Interviewer: The target is the bacterial recombination protein RecR: MCNILTHEDPCALCADPRRQDDLLCVVEESLDVGAIERTTRYPGRYHVLGHVLSPLDGIGPDELNLAQLLTRVKEGTIREVIVATNPTVEGEATAAYIARLLKPLNVIVSRIATGLPVGGDLEYADEVTMARSLEGRREL

The starting design is a 65-residue minibinder: NSEIREIFLIQYETILRMIRELDEEERRLETERDTRRTRRRRRRIKAEKKKLRRKKRKFARILLQ

Folding the sequences together gives this model.
């Protein structure tokens, strides 16, 4: 389950059998899925967190959809988790936390590269900038 | 509460890294041609570093308790 906000039980992306099962992209919000899809360069599936770590606002790990993420990774088909949270303090810290959480599970955890200014939102990135950020991702 | 403290540490380290990255970009811009675009980016870098330094101080105070 990708946790994308839709009115249908499965979303079209989750139901698409052409998607690679070994590649998972973690995003903050459902709208970020659209930004990545516009690149036409991402062949994997998605996991939507719904939040980012924000301890000053009372949002800790229990508020993120991490149990479902762990379950998906433990099922054993996923080889790489790309963390595509926004390049903000909260988004970068969330990426670091996820990398730590998944470290014992024998998967590659990577982070999209900067083609985006610090403080920017993925939702508003143009498709070329997003594609370059995915291509330039680095392992955490 | 060691998990919460660890999350504060992760965010503090993230802030430090983001400041370093902005410092590096600012240095690169100093060697580029002085245009309206580069001047605007330098102003935005300074504003962003100011926000990050304020947040850094908040987390430092919490972490030193």
């Amino acid at each position: 389950m990708c946790n994308i906000l839709t009115h249908e039980d499965p979303c079209a992306l989750c139901a698409d059998p052409r998607r690679q099962d070994d590649l998972l992209c973690v995003v903050e919000e459902s709208l970020d899925v659209g930004a990545i899809e516009r690149t036409t360069r991402y062949p994997g599936r998605y996991h939507v967190l719904g939040h980012v770590l924000s301890p000053l606002d009372g949002i800790g790990p229990d508020e993120l959809n991490l149990a479902q993420l762990l379950t998906r990774v433990k099922e054993g088909t996923i080889r790489e988790v790309i963390v595509a949270t926004n390049p903000t303090v909260e988004g970068e810290a969330t990426a670091a936390y996820i990398a730590r959480l998944l470290k014992p599970l024998n998967v590659i955890v990577s982070r999209i590269a900067t083609g985006l200014p610090v403080g920017g939102d993925l939702e508003y990135a143009d498709e070329v900038t997003m594609a370059r950020s995915l291509e330039g991702r680095r392992e955490l | 509460n060691s998990e919460i403290r660890e999350i504060f540490l992760i965010q503090y380290e993230t802030i430090l890294r983001m400041i370093r990255e902005l410092d590096e970009e600012e240095r690169r811009l100093e060697t580029e041609r002085d245009t309206r675009r580069t001047r605007r980016r330098r102003r935005r870098i300074k504003a962003e570093k100011k926000k990050l330094r304020r947040k850094k101080r908040k987390f430092a105070r919490i972490l030193l308790q």

How does it sit on the target?

Designer: Its two helices have no settled placement against RecR. Every structure and binding outcome here is computed, and nothing is measured. Each step is compared with the best design so far, the reference, which is initially this starting sequence.

Interviewer: Which direction does binding move with F59Y?

Designer: Nowhere; predicted binding stays about flat. The substitution adds a hydroxyl to a ring on the binder's second helix. Neither version docks convincingly, and the reference stands.

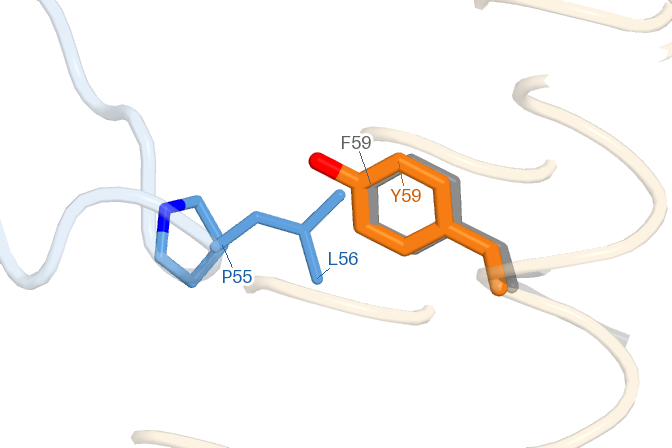
F59Y near target Pro55 and Leu56, with the old side chain gray, the new one orange and target residues blue. Throughout, dashed lines are the polar contacts of just the one model drawn; the discussion ignores those that don't recur across predictions.

Interviewer: Weaker or stronger with M18A?

Designer: Weaker, by prediction, so Met18 stays. Alanine removes most of a hydrophobic side chain from the first helix, but without a reliable pose, no contact explains the loss.

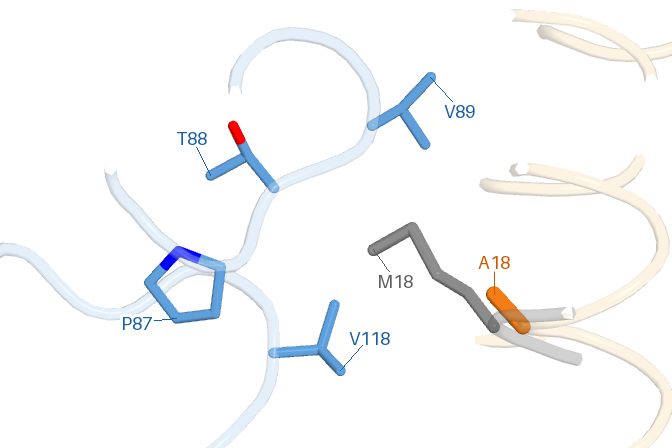
M18A with target Pro87, Thr88, Val89 and Val118.

Interviewer: Do Q11N, T14N, E48I and I62L together damage binding?

Designer: They do; modelled binding suffers, and the set is dropped. Both helices change and the placement remains uncertain, so the cause cannot be traced.

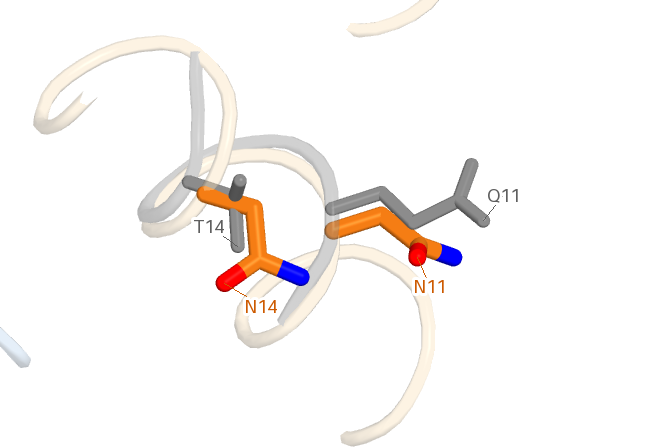
Q11N and T14N, with the old binder laid onto the new pose and no target residue close enough to draw.

Interviewer: What is the net effect of Q11T?

Designer: A large predicted gain, making this the reference. The binder now takes a definite position, with Thr11 on its first helix resting against target Pro55 and Ala93. Threonine is shorter than glutamine and carries a methyl group, which probably suits a close approach to these small nonpolar residues.

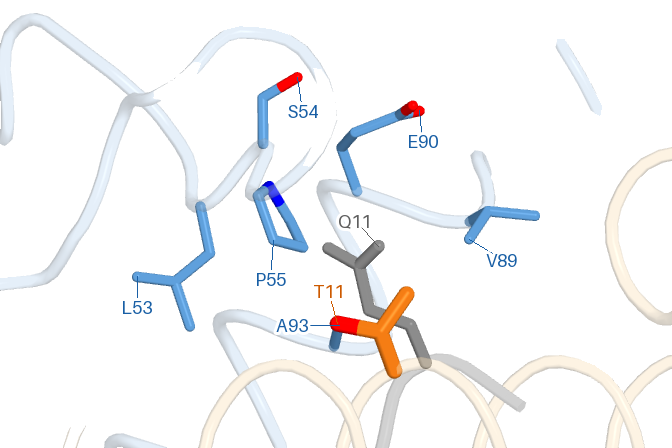
Q11T among target Leu53, Pro55, Val89 and Ala93.

Interviewer: Do R17L, E48K, K55L and I62K weaken or strengthen the grip?

Designer: They weaken it in the prediction and are discarded. The leucines remove salt bridges from binder Arg17 to target Glu92 and from binder Lys55 to target Glu90, though Leu55 still lies against target Val89. Binder position 48 loosens against target Val118, and position 62 only grazes target Leu56 either way. Losing the charge pairs is a plausible cause, but no substitution is isolated.

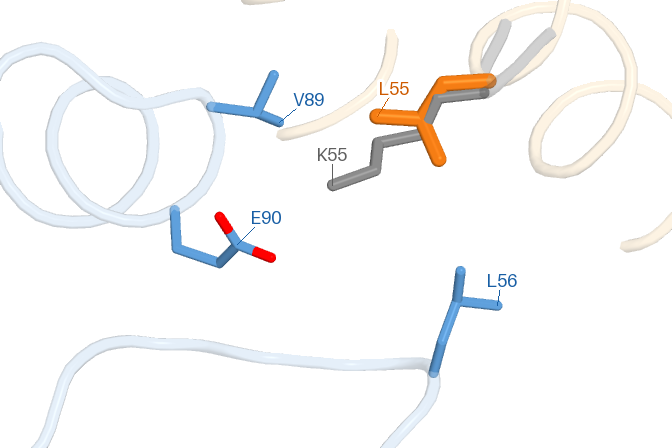
K55L with target Leu56, Val89 and Glu90.

Interviewer: Is I4P worth it?

Designer: Not for binding; essentially no change is expected. Neither isoleucine nor proline holds a lasting target contact from this binder loop position, and the reference keeps Ile4.

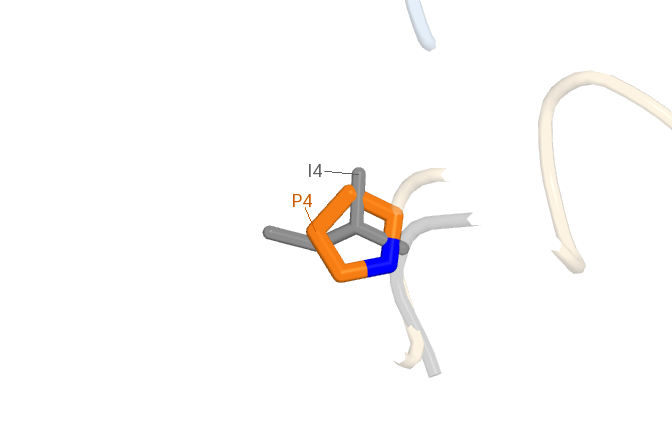
I4P, with no target residue near enough to draw.

Interviewer: Which way does binding go with T11S?

Designer: Downward, as computed. Where threonine nestles against target Pro55 and Ala93, serine only brushes them and Val89. Serine keeps the hydroxyl but lacks the methyl, suggesting that this small nonpolar group supplies the useful packing. Thr11 stays.

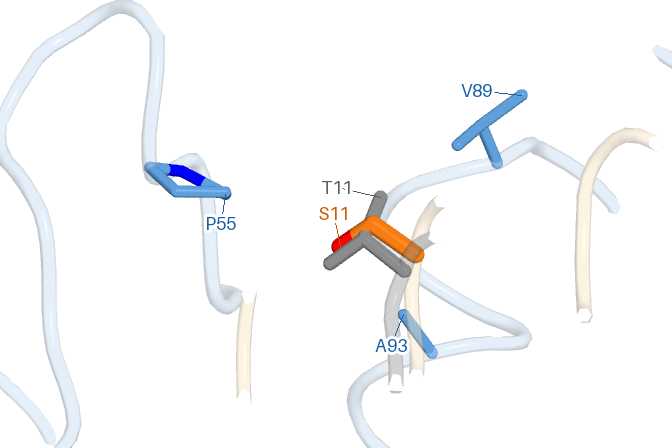
T11S with target Pro55, Val89 and Ala93.

Interviewer: Is the binder weaker or stronger with M18K?

Designer: Weaker in the model, so it is not kept. Methionine lies against target Thr88, Val89 and Glu92. Lysine keeps the first two but loses Glu92 despite their opposite charges, and a new contact from binder Thr14 to target Val89 does not compensate. The site seems to prefer a long, uncharged side chain.

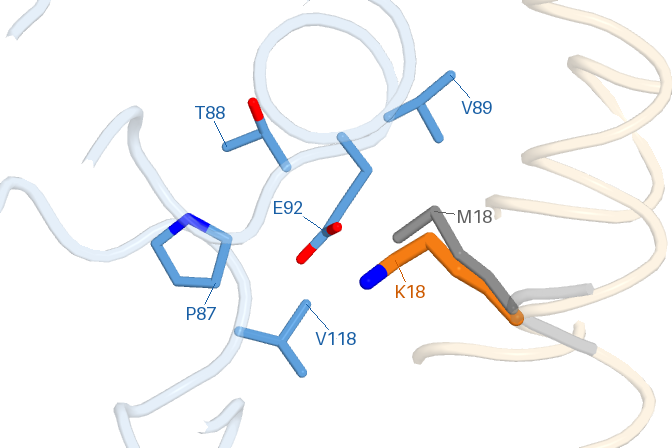
M18K with target Thr88, Val89 and Glu92.

Interviewer: Does T14M damage binding?

Designer: It does; predicted binding suffers, and Thr14 remains. Both side chains meet target Glu92 and Ala93 from the first helix, but contacts change elsewhere. Binder Met18 trades target Glu92 for Val118, which binder Glu48 loses, while binder Glu3 leaves target Asp62 and hydrogen-bonds to target Tyr97. The longer methionine may disturb how the helix sits.

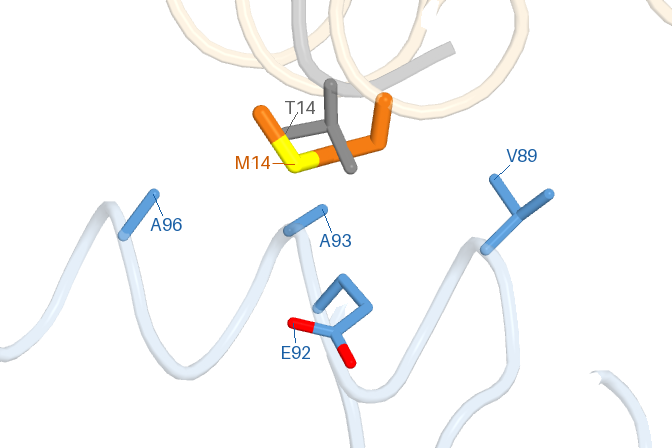
T14M with target Val89, Glu92, Ala93 and Ala96.

Interviewer: What is the net effect of I15E?

Designer: A large loss in computed binding, so Ile15 stays. This first-helix isoleucine covers target Val89, and with glutamate the binder has no dependable pose at all. Burying a charge against a nonpolar valine is probably too costly.

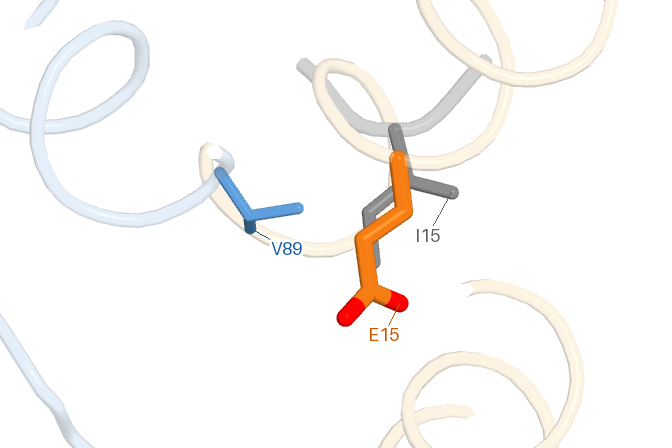
I15E beside target Val89.

Interviewer: Do E6V, I10M, K55I and F59V loosen or tighten the grip?

Designer: They are predicted to loosen it, and none is retained. Binder position 6 still skims target Arg100, while position 10 moves from target Ala93 to Ala96 and Tyr97. On the second helix, position 55 loses its bridge to target Glu90, and the smaller Val59 keeps target Leu56 but not Pro55. Binder Thr11 also loses target Ala93. Thinner packing may be responsible, though the blame cannot be divided.

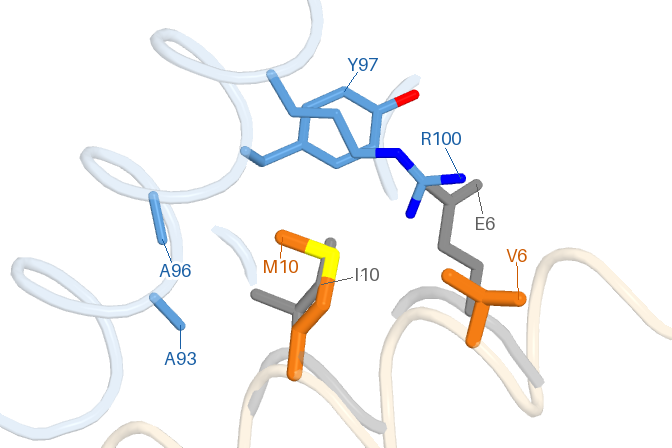
I10M and E6V with target Ala93, Ala96, Tyr97 and Arg100.

Interviewer: Consider E3V, E48R, F59Y and L64A. Worth it?

Designer: Probably, yes. A gain is predicted, and this becomes the reference. In the binder's loop, Val3 keeps the contact with target Pro61 while removing a negative charge near target Asp62. Binder Arg48 lets go of target Val118, Tyr59 retains target Pro55 and Leu56, and position 64 stays out of contact. Relief of charge repulsion is a reasonable inference, but E3V is not tested alone.

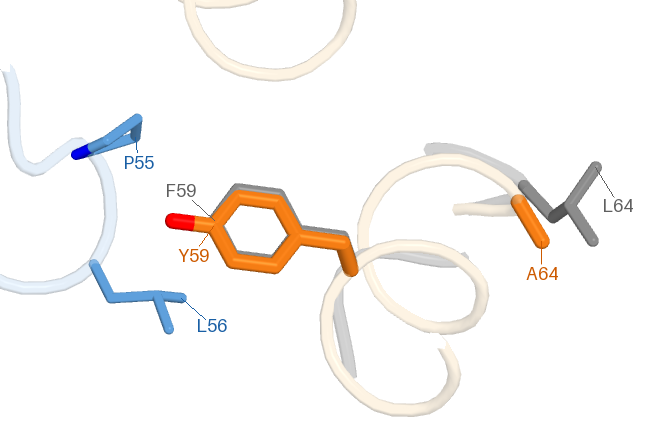
F59Y and L64A, with target Pro55 and Leu56.

Interviewer: Which direction does binding move with I7T, F8A, I10V and R17P?

Designer: Sharply downward in the prediction, so the reference holds. All four lie on the first helix. Position 7 trades target Pro55 for Tyr97, Ala8 still meets target Pro55, and Val10 keeps target Ala93 but loses Tyr97 and Arg100. Binder Thr11 also slips off Pro55. Proline at 17 removes the bridge to target Glu92 and, lacking a backbone hydrogen-bond donor, may distort the helix. Any of these could contribute.

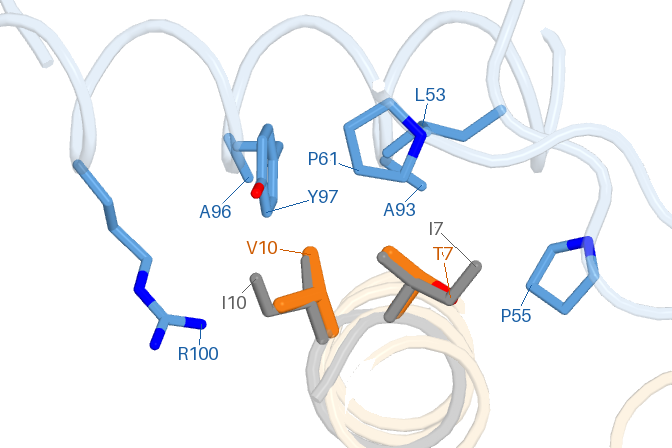
I7T and I10V with target Leu53, Pro55, Pro61, Ala93, Tyr97 and Arg100.

Interviewer: Weaker or stronger with R48K?

Designer: Neither, as modelled, and Arg48 stays. Arginine has no persistent partner in this reference, and lysine only brushes target Val118, so swapping these positive side chains alters little.

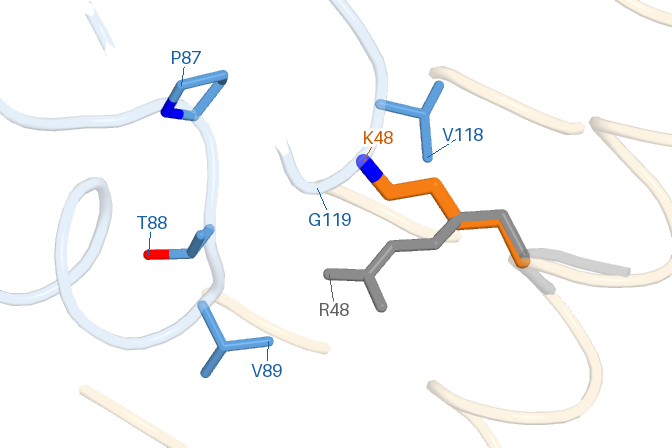
R48K with target Pro87, Thr88, Val89 and Val118.

Interviewer: Does I10T harm binding?

Designer: It does; computed binding falls, and Ile10 is retained. Isoleucine spans target Ala93, Tyr97 and Arg100. Threonine exchanges that packing for a hydrogen bond to Arg100, and binder Thr11 loses target Pro55. The polar bond apparently cannot replace the nonpolar coverage.

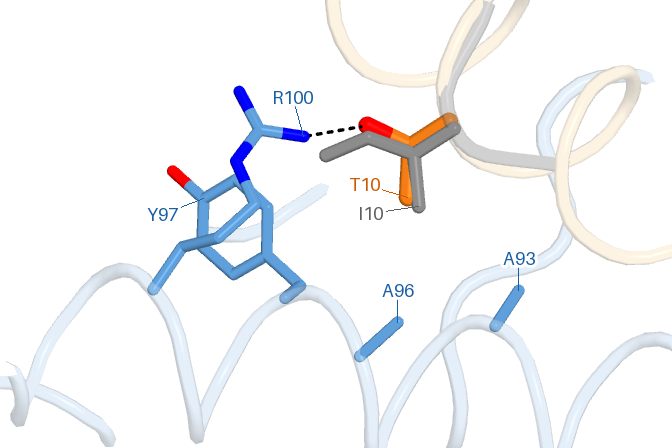
I10T with target Ala93, Ala96, Tyr97 and Arg100.

Interviewer: What is the net effect of E6I, F8Y, I10L and Y59R?

Designer: A large predicted loss, and the set is rejected. In the reference, binder Glu6 pairs with target Arg100, Phe8 meets target Pro55, Ile10 lies along the target helix bearing Tyr97, and Tyr59 covers target Pro55 and Leu56. The variant has no settled placement. Removing a salt bridge while bringing charge to a nonpolar patch could explain that, but the individual effects are unknown.

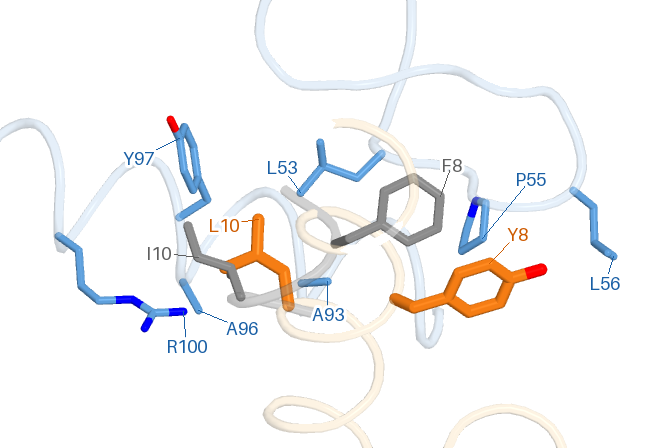
I10L and F8Y with target Pro55, Leu56, Ala93, Tyr97 and Arg100.

Interviewer: Do I4P and Y59F weaken or strengthen the grip?

Designer: They strengthen the modelled grip and give a new reference. Phe59 covers target Pro55 and Leu56 as tyrosine does, while Pro4 now grazes target Pro61. The pose shifts, moving binder Val3 from target Pro61 onto Pro55, Gly58 and Ile59. Binder Met18 gives up target Thr88, and binder Lys55 gives up target Val89. Proline may restrain the loop helpfully, but alone it is neutral in an earlier reference, so the credit belongs to the pair.

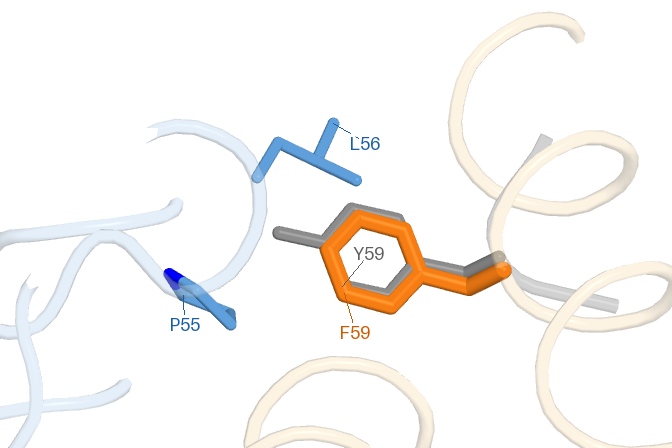
Y59F with target Pro55 and Leu56.

Interviewer: Are R17N and K58S worth making?

Designer: Not for binding; little change is expected, and the reference stands. Binder Arg17 now only skims target Glu92, and binder Lys58 leans on target Leu56. The shorter replacements lose both contacts, which suggests that neither matters much in this pose.

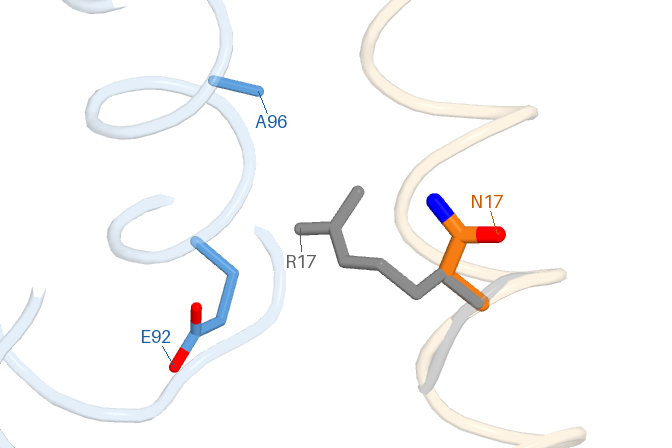
R17N with target Glu92 and Ala96.

Interviewer: Which way does binding move with K55L alone?

Designer: Nowhere much; the prediction is about level, and Lys55 stays. Leucine exchanges the salt bridge to target Glu90 for glancing contacts with target Leu56 and Val89. That bridge therefore looks dispensable here, although it is among the losses in earlier unfavorable combinations.

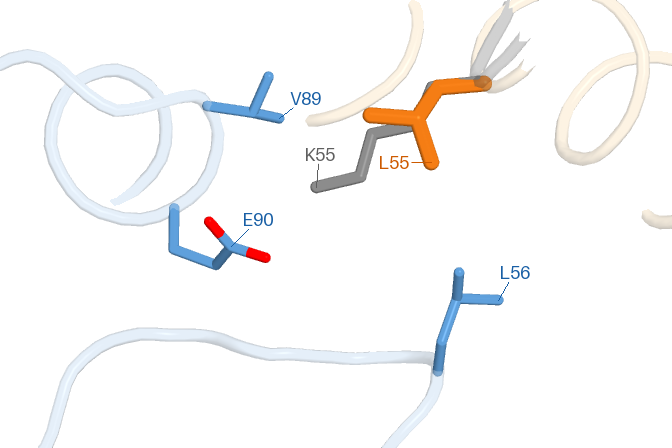
K55L beside target Leu56, Val89 and Glu90.

Interviewer: Which design is best overall?

Designer: The one carrying E3V, I4P, Q11T, E48R and L64A, which has a confidently modelled interface and far better predicted binding than the start: NSVPREIFLITYETILRMIRELDEEERRLETERDTRRTRRRRRRIKARKKKLRRKKRKFARILAQ

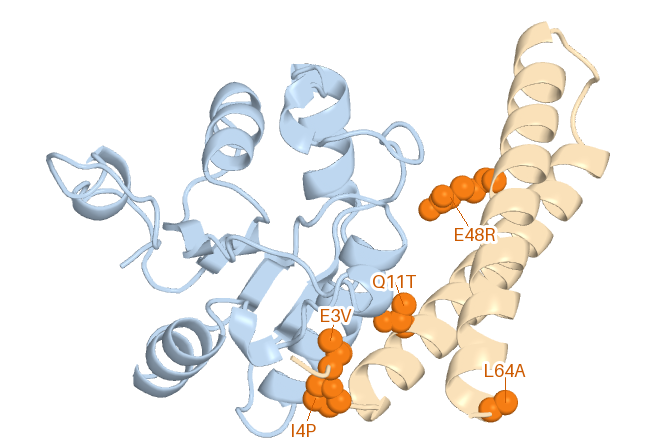
The whole final complex, with the target pale blue, the binder pale orange and side chains that differ from the start as orange spheres.

Interviewer: What does this target want from a binder?

Designer: The predictions favor a mostly nonpolar face covering the target's Leu53 to Pro61 stretch and its helix from Val89 to Arg100. The clearest preference is for compact, methyl-bearing threonine at binder position 11, against target Pro55 and Ala93. Along the same binder helix, they favor hydrophobic Ile10 against target Ala96, Tyr97 and Arg100, small Thr14 against target Glu92 and Ala93, and uncharged Ile15 and Met18 over target Val89.

Binder Val3, Ile7, Phe8 and Phe59 surround target Pro55 with nonpolar side chains, although their support comes mainly from combined substitutions, and position 59 also accommodates tyrosine. Binder Glu6 and Glu13 pair with target Arg100 in the final model, but neither is tested alone. Binder Arg48 reaches target Val118 there, yet positions 48, 55 and 58 all tolerate some change.

The predictions disfavor charge at binder positions 15 and 18, extra length at 14, a small polar residue at 10, and either glutamine or serine at 11. More tentatively, they argue against proline within the first helix, arginine at binder position 59, and an acidic side chain beside target Asp62.